Student: What is the target, and where does the binder sit on it?

Tutor: It is 50S ribosomal protein L10 from Bacteroidales, possibly a single domain of it. The binder, a nanobody, covers a site made of loops and neighbouring parts of strands and helices.

Student: Here is the target sequence: MAEFKLDGRMKVKSLKENFKKNFGATLRVYKSVSCRGAMADDDSTLASLRAEGYKGGELVVGGNLRVGNFEKKIAELYGIGVQVANADNSKLADDKITLVAAGK

And the starting nanobody: QVQLQESGGGLVQPGGSLRLSCAASGFTFSGYDMYWVRQAPEKGLEWVSTIKQSGDMIYYKDSVKGRFTVSRDNAKNTLYLQMNSLKPEDAAQYYCARQPDLNPEELYRGQGTQVTVSS

Predicted structure:
């Protein structure tokens, strides 16, 4: 089963590339949990985006994880928002499907 | 084509309540995160609330938290905003909004509905 590990040292660009490589889906990364407004810069690390009061840390992201649960785990760890979109980034994946299913 | 139509605005006294509705058509409503934004005269758009596709994850601007409740009915393609304990600073044109598929930093929004709070 496809998976990868993220932590605060990872740049947004590397996170997006690993997400696409492992699952085929597109990851949109924002500066806040609202997923409204500016997207995060590719050169930012996850630690640099971490909201005040959030611990950050490691997360193993497996392909059987559901889209909505992945989005929640990122919000809980870093206080930032993400959205999972389909392979060509043309629409959001259903929150209830797995990460590998989102990329197909 | 994407269409969003807000309703339910009006004049209310401080401390009063209003419920806004947004009818959506022209897209698969349940496939999108939805937003409430507002604009007071001579000010930019201000984000108010986000509700994710299933309604399970909801976020609010700090100044409205505890007073406003966003919800969605995916079977009816409708977004709601319950506004309680309204304050003069809440007076604004309110819009429901959706991101474009390819330009997520932009918003599709309706014509808006006016909320006026005065004594």
């Amino acid at each position: 089963m496809a998976e990868f590990k993220l932590d605060g040292r990872m740049k947004v660009k590397s996170l997006k590339e690993n997400f696409k490589k492992n699952f085929g889906a597109t990851l949109r990364v924002y500066k806040s949990v609202s997923c409204r407004g500016a997207m995060a810069d590719d050169d930012s690390t996850l630690a640099s985006l971490r909201a005040e009061g959030y611990k950050g840390g490691e997360l193993v992201v497996g392909g059987n994880l559901r889209v909505g649960n992945f989005e929640k785990k990122i919000a809980e760890l870093y206080g930032i928002g993400v959205q999972v979109a389909n392979a060509d980034n043309s629409k959001l994946a259903d929150d209830k499907i797995t990460l590998v299913a989102a990329g197909k | 084509q994407v269409q969003l139509q807000e309703s339910g605005g009006g004049l209310v006294q401080p401390g009063g309540s209003l419920r806004l509705s947004c009818a959506a058509s022209g897209f698969t409503f349940s496939g999108y995160d939805m937003y409430w934004v507002r604009q007071a005269p001579e000010k930019g758009l201000e984000w108010v609330s986000t509700i994710k596709q299933s309604g399970d994850m909801i976020y609010y601007k700090d100044s409205v938290k505890g007073r406003f409740t966003v919800s969605r009915d995916n079977a009816k393609n409708t977004l709601y905003l319950q506004m309680n304990s309204l304050k003069p600073e809440d007076a604004a044109q309110y819009y429901c909004a959706r991101q474009p598929d390819l330009n997520p930093e932009e918003l599709y929004r309706g014509q808006g509905t006016q909320v006026t709070v005065s004594s």

How much of what follows is measured?

Tutor: None: all structures and outcomes are computed predictions, untested by experiment. Each variant is made from the best design so far, the incumbent, and compared with it.

Student: What verdict would you give D33G with L102G?

Tutor: Unfavourable; predicted binding drops sharply. In the starting binder, Asp33 in CDR1 hydrogen-bonds to target Gln83, and Leu102 in CDR3 rests against target Ser90. Glycines remove both side chains, and the variant has no reliable placement on the target. Either mutation could be responsible. The starting design remains the incumbent.

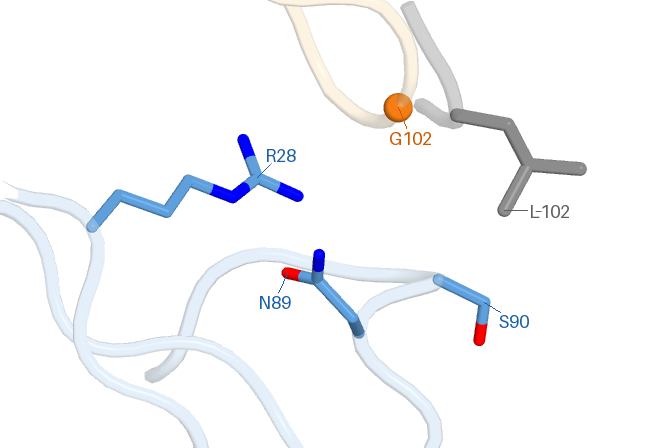
L102G beside target Arg28, Asn89 and Ser90, with the old side chain in gray, the new residue in orange and the target in blue. Dashes in these pictures mark polar contacts in a single prediction; a bond that most other predictions lack is treated as absent in the text.

Student: How does P100T change affinity?

Tutor: It is predicted to raise it, and this variant becomes the incumbent. Neither proline nor threonine at this CDR3 position touches the target steadily. Binder Glu105 gains contact with target Gly37, while hydrogen bonds from binder Tyr35 to target Gln83 and from binder Asp101's backbone to target Arg28 disappear. These contacts don't explain the gain.

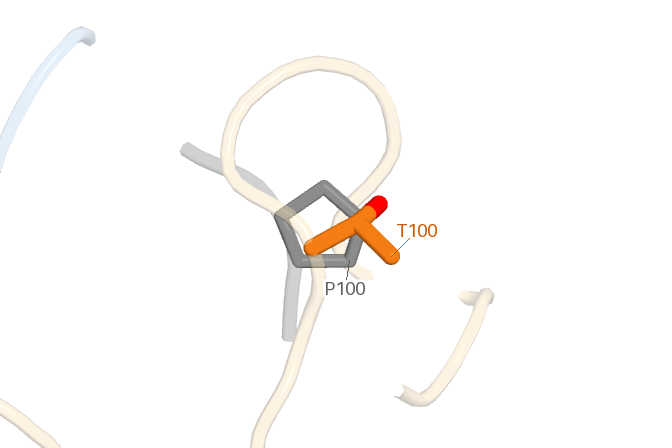
P100T, with no target residue near enough to be drawn.

Student: Is binding gained or reduced with D33N?

Tutor: Greatly reduced, by prediction. Binder Asp33 hydrogen-bonds to target Gln83, but with asparagine no convincing complex forms. Asparagine is nearly the same size, so I infer that the negative charge, or the carboxylate's way of accepting hydrogen bonds, matters. Asp33 stays.

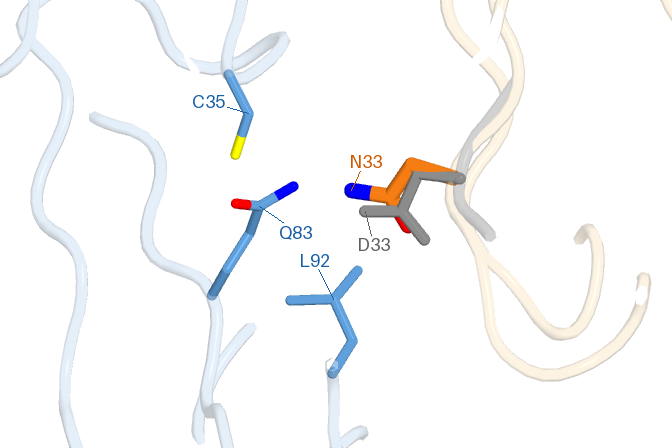
D33N with target Cys35, Gln83 and Leu92.

Student: What is your verdict on Y35R?

Tutor: Unfavourable; modelled binding goes far down. Binder Tyr35 in CDR1 hydrogen-bonds to the backbone of target Cys35 and lies against that residue and Arg36. Arginine keeps the bond and the Arg36 contact, but loses the Cys35 packing, and binder Thr50 and Gln99 lose their hydrogen bonds to the same loop's backbone. A positive charge beside target Arg36 may fit worse than an aromatic ring.

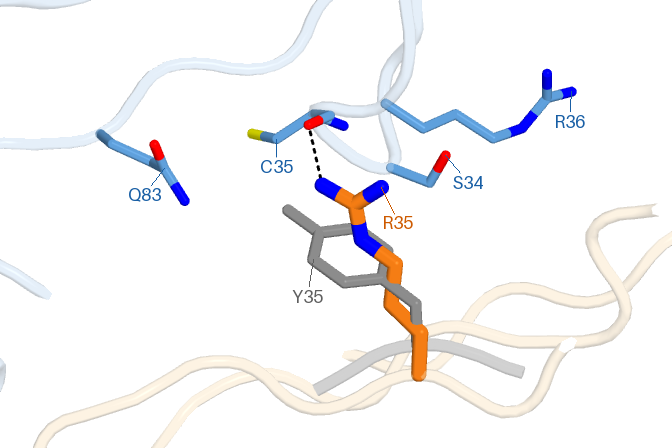
Y35R with target Ser34, Cys35, Arg36 and Gln83.

Student: How do G31D and Q53V together change affinity?

Tutor: They are expected to lower it greatly. Binder Gly31 in CDR1 only grazes target Leu92, while Gln53 in CDR2 leans on target Leu92 and Asp95. The variant finds no dependable binding position. Valine may be too short, or the added aspartate unwelcome, but the effects can't be separated.

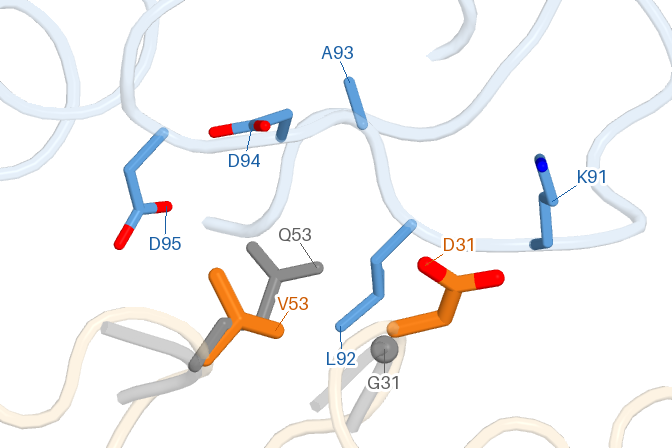
Q53V and G31D near target Leu92, Ala93, Asp94 and Asp95.

Student: Is binding gained or reduced with M57R plus L102G?

Tutor: Gained, in the prediction, and both join P100T in the incumbent. Binder Met57 in CDR2 lies against Glu71 and Lys72 of a target helix. Arginine keeps the Lys72 contact and forms a salt bridge with Glu71. Binder position 102 has no steady contact before or after. There are apparent costs: binder Asp56 nears the like-charged target Asp95, and binder Lys52 and Gln99 lose hydrogen bonds to the target backbone. The salt bridge is a plausible benefit, though neither mutation is tested alone.

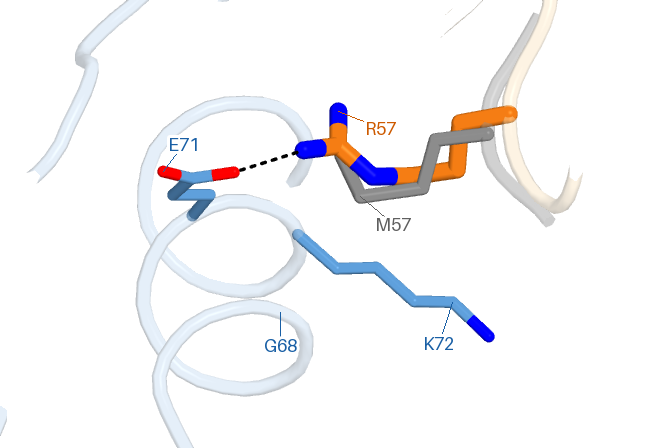
M57R with target Gly68, Glu71 and Lys72.

Student: How would you judge Y59R?

Tutor: Unfavourable; predicted binding goes down. Binder Tyr59 in CDR2 covers target Val33 and Ser34, whereas arginine keeps only Val33. Binder Thr50 also loses its packing against Ser34, although binder Asp33 picks up target Leu92. The flat ring seems to suit this loop better, and it stays.

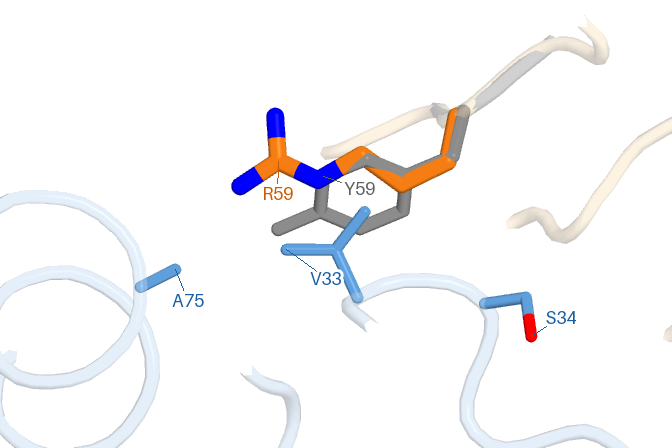
Y59R with target Val33, Ser34 and Ala75.

Student: What does pairing T50R with Y59R do to affinity?

Tutor: It lowers computed affinity steeply. Binder Thr50 in CDR2 nestles against target Ser34 and hydrogen-bonds to its backbone, alongside binder Tyr59. With both arginines, no trustworthy arrangement emerges. The loss exceeds that from Y59R alone, suggesting that a long, charged residue fits position 50 poorly, at least in this pairing.

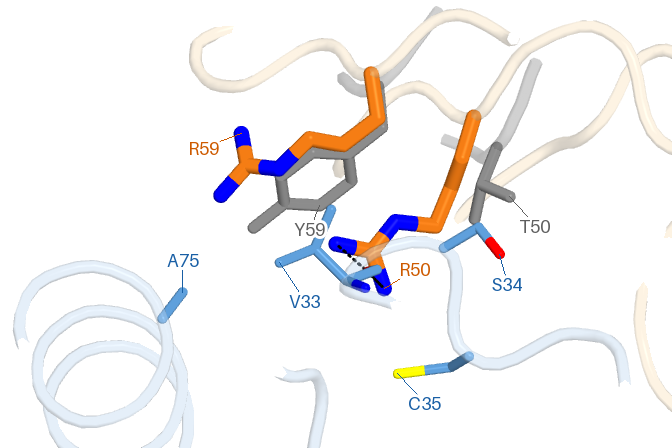
T50R and Y59R with target Val33, Ser34, Cys35 and Ala75.

Student: Does Y35V gain or lose binding?

Tutor: It is predicted to lose a great deal, and the nanobody can't be placed with confidence. Valine has neither the hydroxyl nor the reach of binder Tyr35, so it probably can't replace the hydrogen bond and packing at target Cys35 and Arg36.

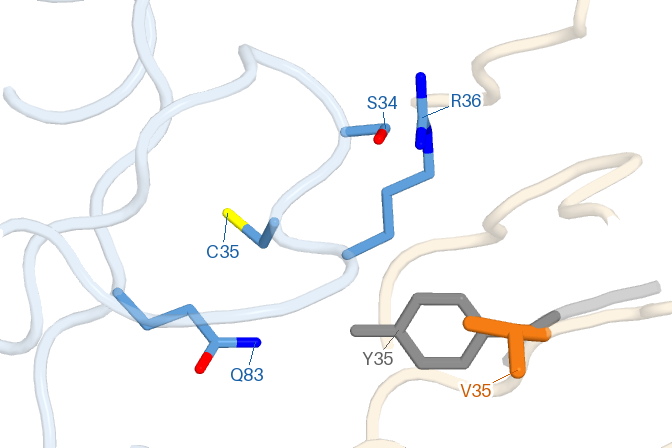
Y35V with target Ser34, Cys35, Arg36 and Gln83.

Student: What verdict goes to R57K with Y59W?

Tutor: Unfavourable; expected binding falls heavily. The incumbent's Arg57 pairs with target Glu71, and its Tyr59 covers target Val33 and Ser34. Lysine keeps the charge and tryptophan the aromatic character, yet the variant has no well-defined bound position. Exact shape may matter at either place.

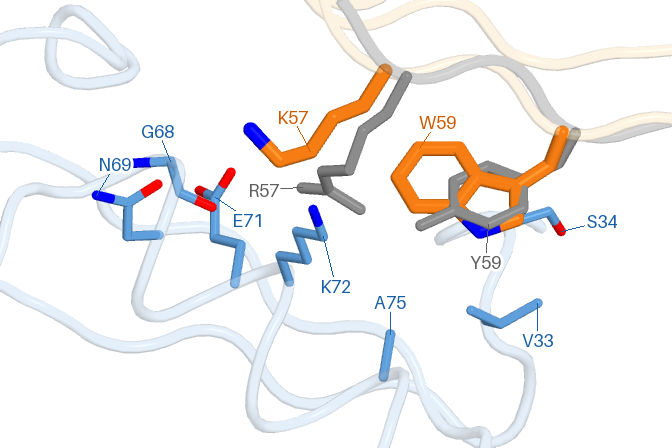
R57K and Y59W with target Val33, Ser34, Glu71 and Lys72.

Student: How do Q53T and E105F change affinity?

Tutor: They lower predicted affinity by a wide margin. Binder Gln53 touches target Leu92 and Asp95 and hydrogen-bonds to Ala93's backbone. Binder Glu105 in CDR3 lies along target Gly37, Ala38 and Met39, bonding to Met39's backbone. No credible complex remains. Threonine is shorter and phenylalanine's side chain can't make that bond, so either could be at fault.

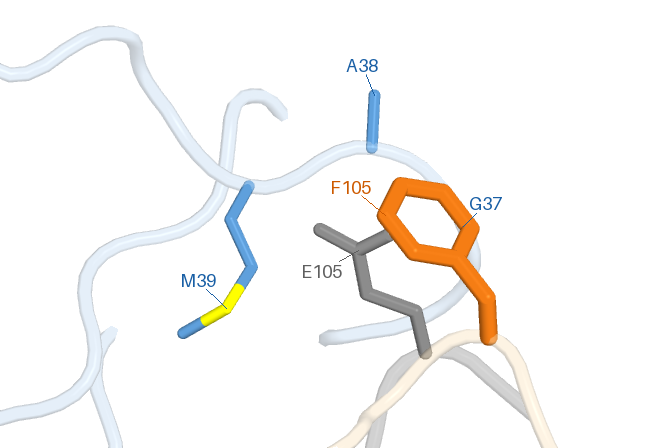
E105F with target Gly37, Ala38 and Met39.

Student: Is binding gained or reduced with Y35I?

Tutor: Much reduced, as modelled, with no secure placement. Isoleucine is larger than valine but still lacks the ring and hydroxyl that binder Tyr35 offers to target Cys35 and Arg36. Hydrophobic bulk alone appears insufficient.

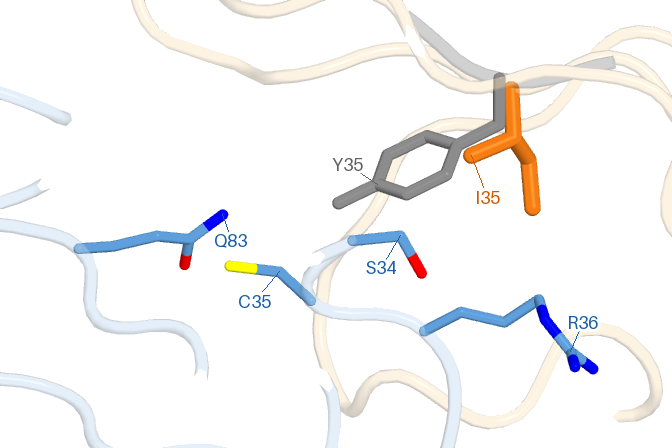
Y35I with target Ser34, Cys35, Arg36 and Gln83.

Student: What verdict would you give D33E?

Tutor: Neutral; predicted binding is about flat, so Asp33 stays. Glutamate keeps the hydrogen bond to target Gln83 and adds packing there and at Leu92, but approaches the negative target Glu71. Binder Tyr35 trades its bond to target Cys35 for one to Gln83, and CDR3 both gains and loses contacts. The changes may cancel. Set beside D33N, this suggests that the charge matters more than the length.

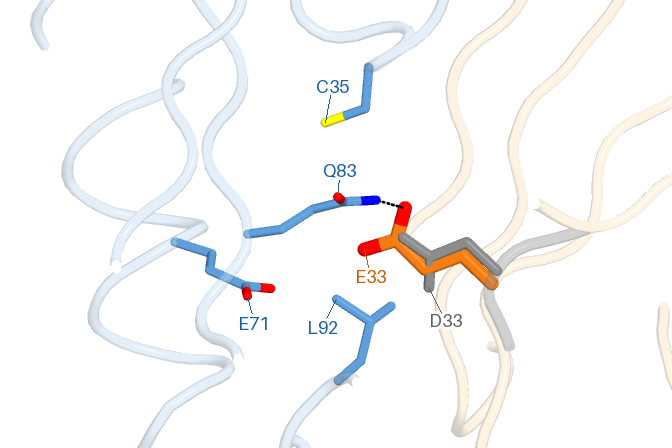
D33E with target Cys35, Glu71, Gln83 and Leu92.

Student: How does S54Y with P104G change affinity?

Tutor: It probably leaves it about unchanged, by prediction, and neither is kept. Binder Ser54 in CDR2 hydrogen-bonds to target Asp95; tyrosine bonds to Asp94 instead and spreads across Asp94, Asp95 and Lys96. Binder Pro104 in CDR3 sits against target Arg28 and Met39, while glycine merely brushes Arg28 and Tyr30. A gain at one position could be masking a loss at the other.

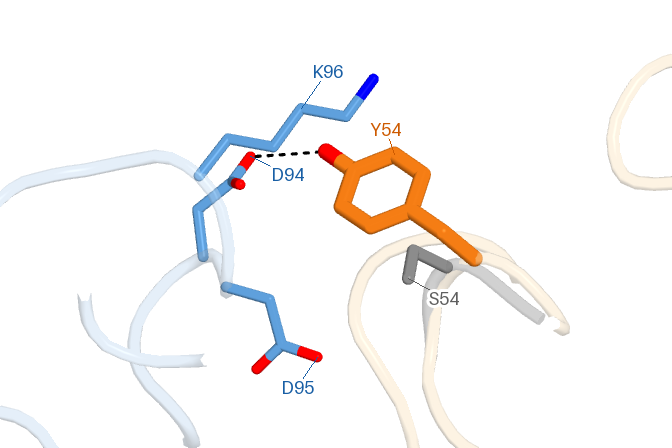
S54Y with target Asp94, Asp95 and Lys96.

Student: Is binding gained or reduced with Q53R?

Tutor: Gained, and the predicted gain is large, making this the incumbent. Arginine preserves glutamine's packing against target Leu92 and Asp95 and its hydrogen bond to Ala93's backbone, and adds salt bridges to target Glu71 and Asp95. Binder Ser54 also settles against Asp95. A long, positive side chain seems well matched to the space between these acids.

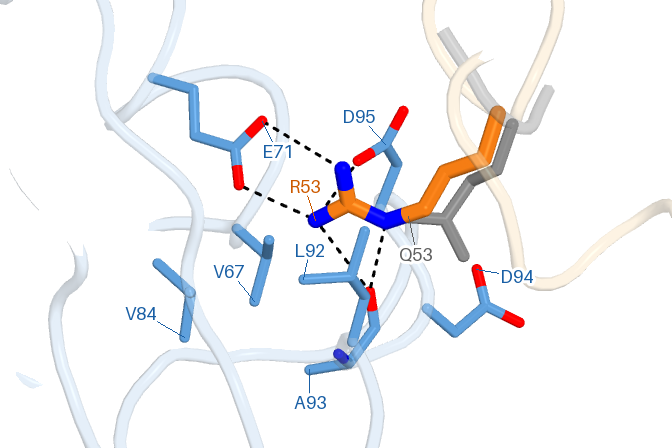
Q53R with target Glu71, Leu92, Ala93 and Asp95.

Student: What is the verdict on R53L with P104R?

Tutor: Unfavourable; computed binding drops a long way. Binder Leu53 loses the salt bridges and backbone bond, and only skims the target loop from Leu92 to Asp95. Binder Arg104 bonds to target Asn89's backbone, but gives up Met39 and brings its charge close to target Arg28. A new salt bridge from binder Arg57 to target Asp95 evidently doesn't compensate. Both mutations may contribute.

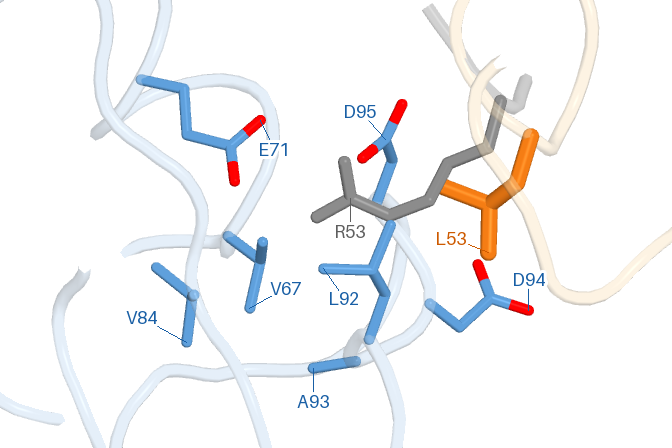
R53L with target Glu71, Leu92, Ala93, Asp94 and Asp95.

Student: How does P104D change affinity?

Tutor: It is predicted to lower it severely. Aspartate might seem a partner for target Arg28, but it makes no lasting contact. Proline's packing against target Arg28 and Met39 goes, and binder Glu105 loses its hold on Met39, although binder Arg57 gains contacts. Since glycine is tolerated alongside S54Y, the harm may come from disturbing Glu105 as well as from removing proline.

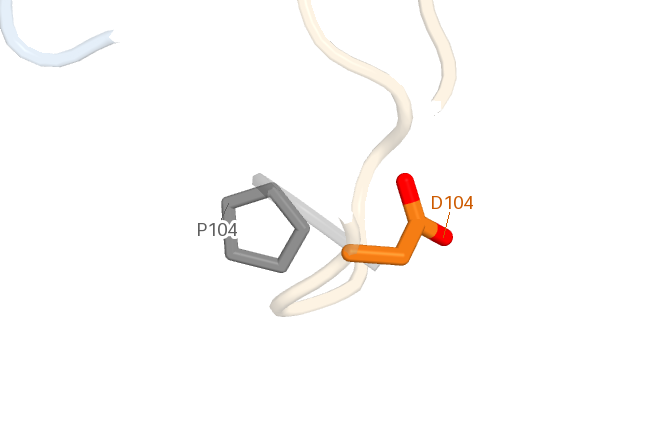
P104D, with the old binder laid onto the new pose and no target residue near enough to be drawn.

Student: Is binding gained or reduced with R53Y?

Tutor: Strongly reduced, in the prediction, with no reliable bound arrangement. Tyrosine is large and can hydrogen-bond, but can't reproduce binder Arg53's salt bridges to target Glu71 and Asp95. Its rigid ring may also fit badly where flexible glutamine and arginine are accommodated.

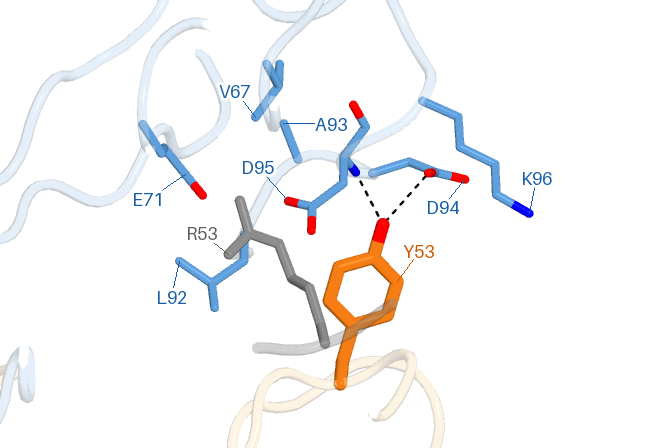
R53Y with target Glu71, Leu92, Ala93 and Asp95.

Student: Which design comes out best overall?

Tutor: The one carrying Q53R, M57R, P100T and L102G. It is predicted to bind far better than the start, with a confidently modelled interface. Its sequence is: QVQLQESGGGLVQPGGSLRLSCAASGFTFSGYDMYWVRQAPEKGLEWVSTIKRSGDRIYYKDSVKGRFTVSRDNAKNTLYLQMNSLKPEDAAQYYCARQTDGNPEELYRGQGTQVTVSS

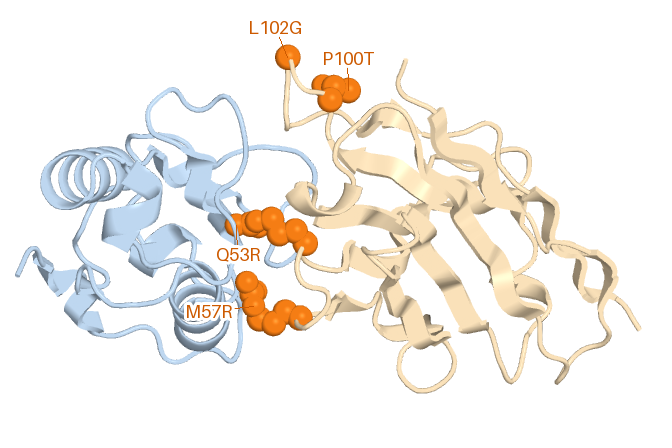
The whole final complex, target in pale blue and binder in pale orange, with side chains that differ from the start as orange spheres.

Student: So what does this target want from a binder?

Tutor: The predictions favour positive CDR2 side chains facing target Glu71 and Asp95. Binder Arg53 has the clearest support, reaching both, while binder Lys52 also pairs with Glu71. Binder Arg57 rests against target Lys72 in the final complex, without its earlier salt bridge.

Along the target loop from Val33 to Met39, they favour close packing and hydrogen bonds to the backbone. The binder supplies these through aromatic Tyr35, Trp47 and Tyr59, compact Thr50 and Pro104, and polar Gln99 and Glu105, though Trp47 and Gln99 are never varied. At binder position 33 they favour an acid facing target Gln83.

They disfavour replacing binder Tyr35 with arginine or a branched aliphatic residue, neutralising position 33, removing Arg53, or putting arginine at 59 or aspartate at 104. Added charge appears to help where it reaches an opposite charge while preserving the packing already there.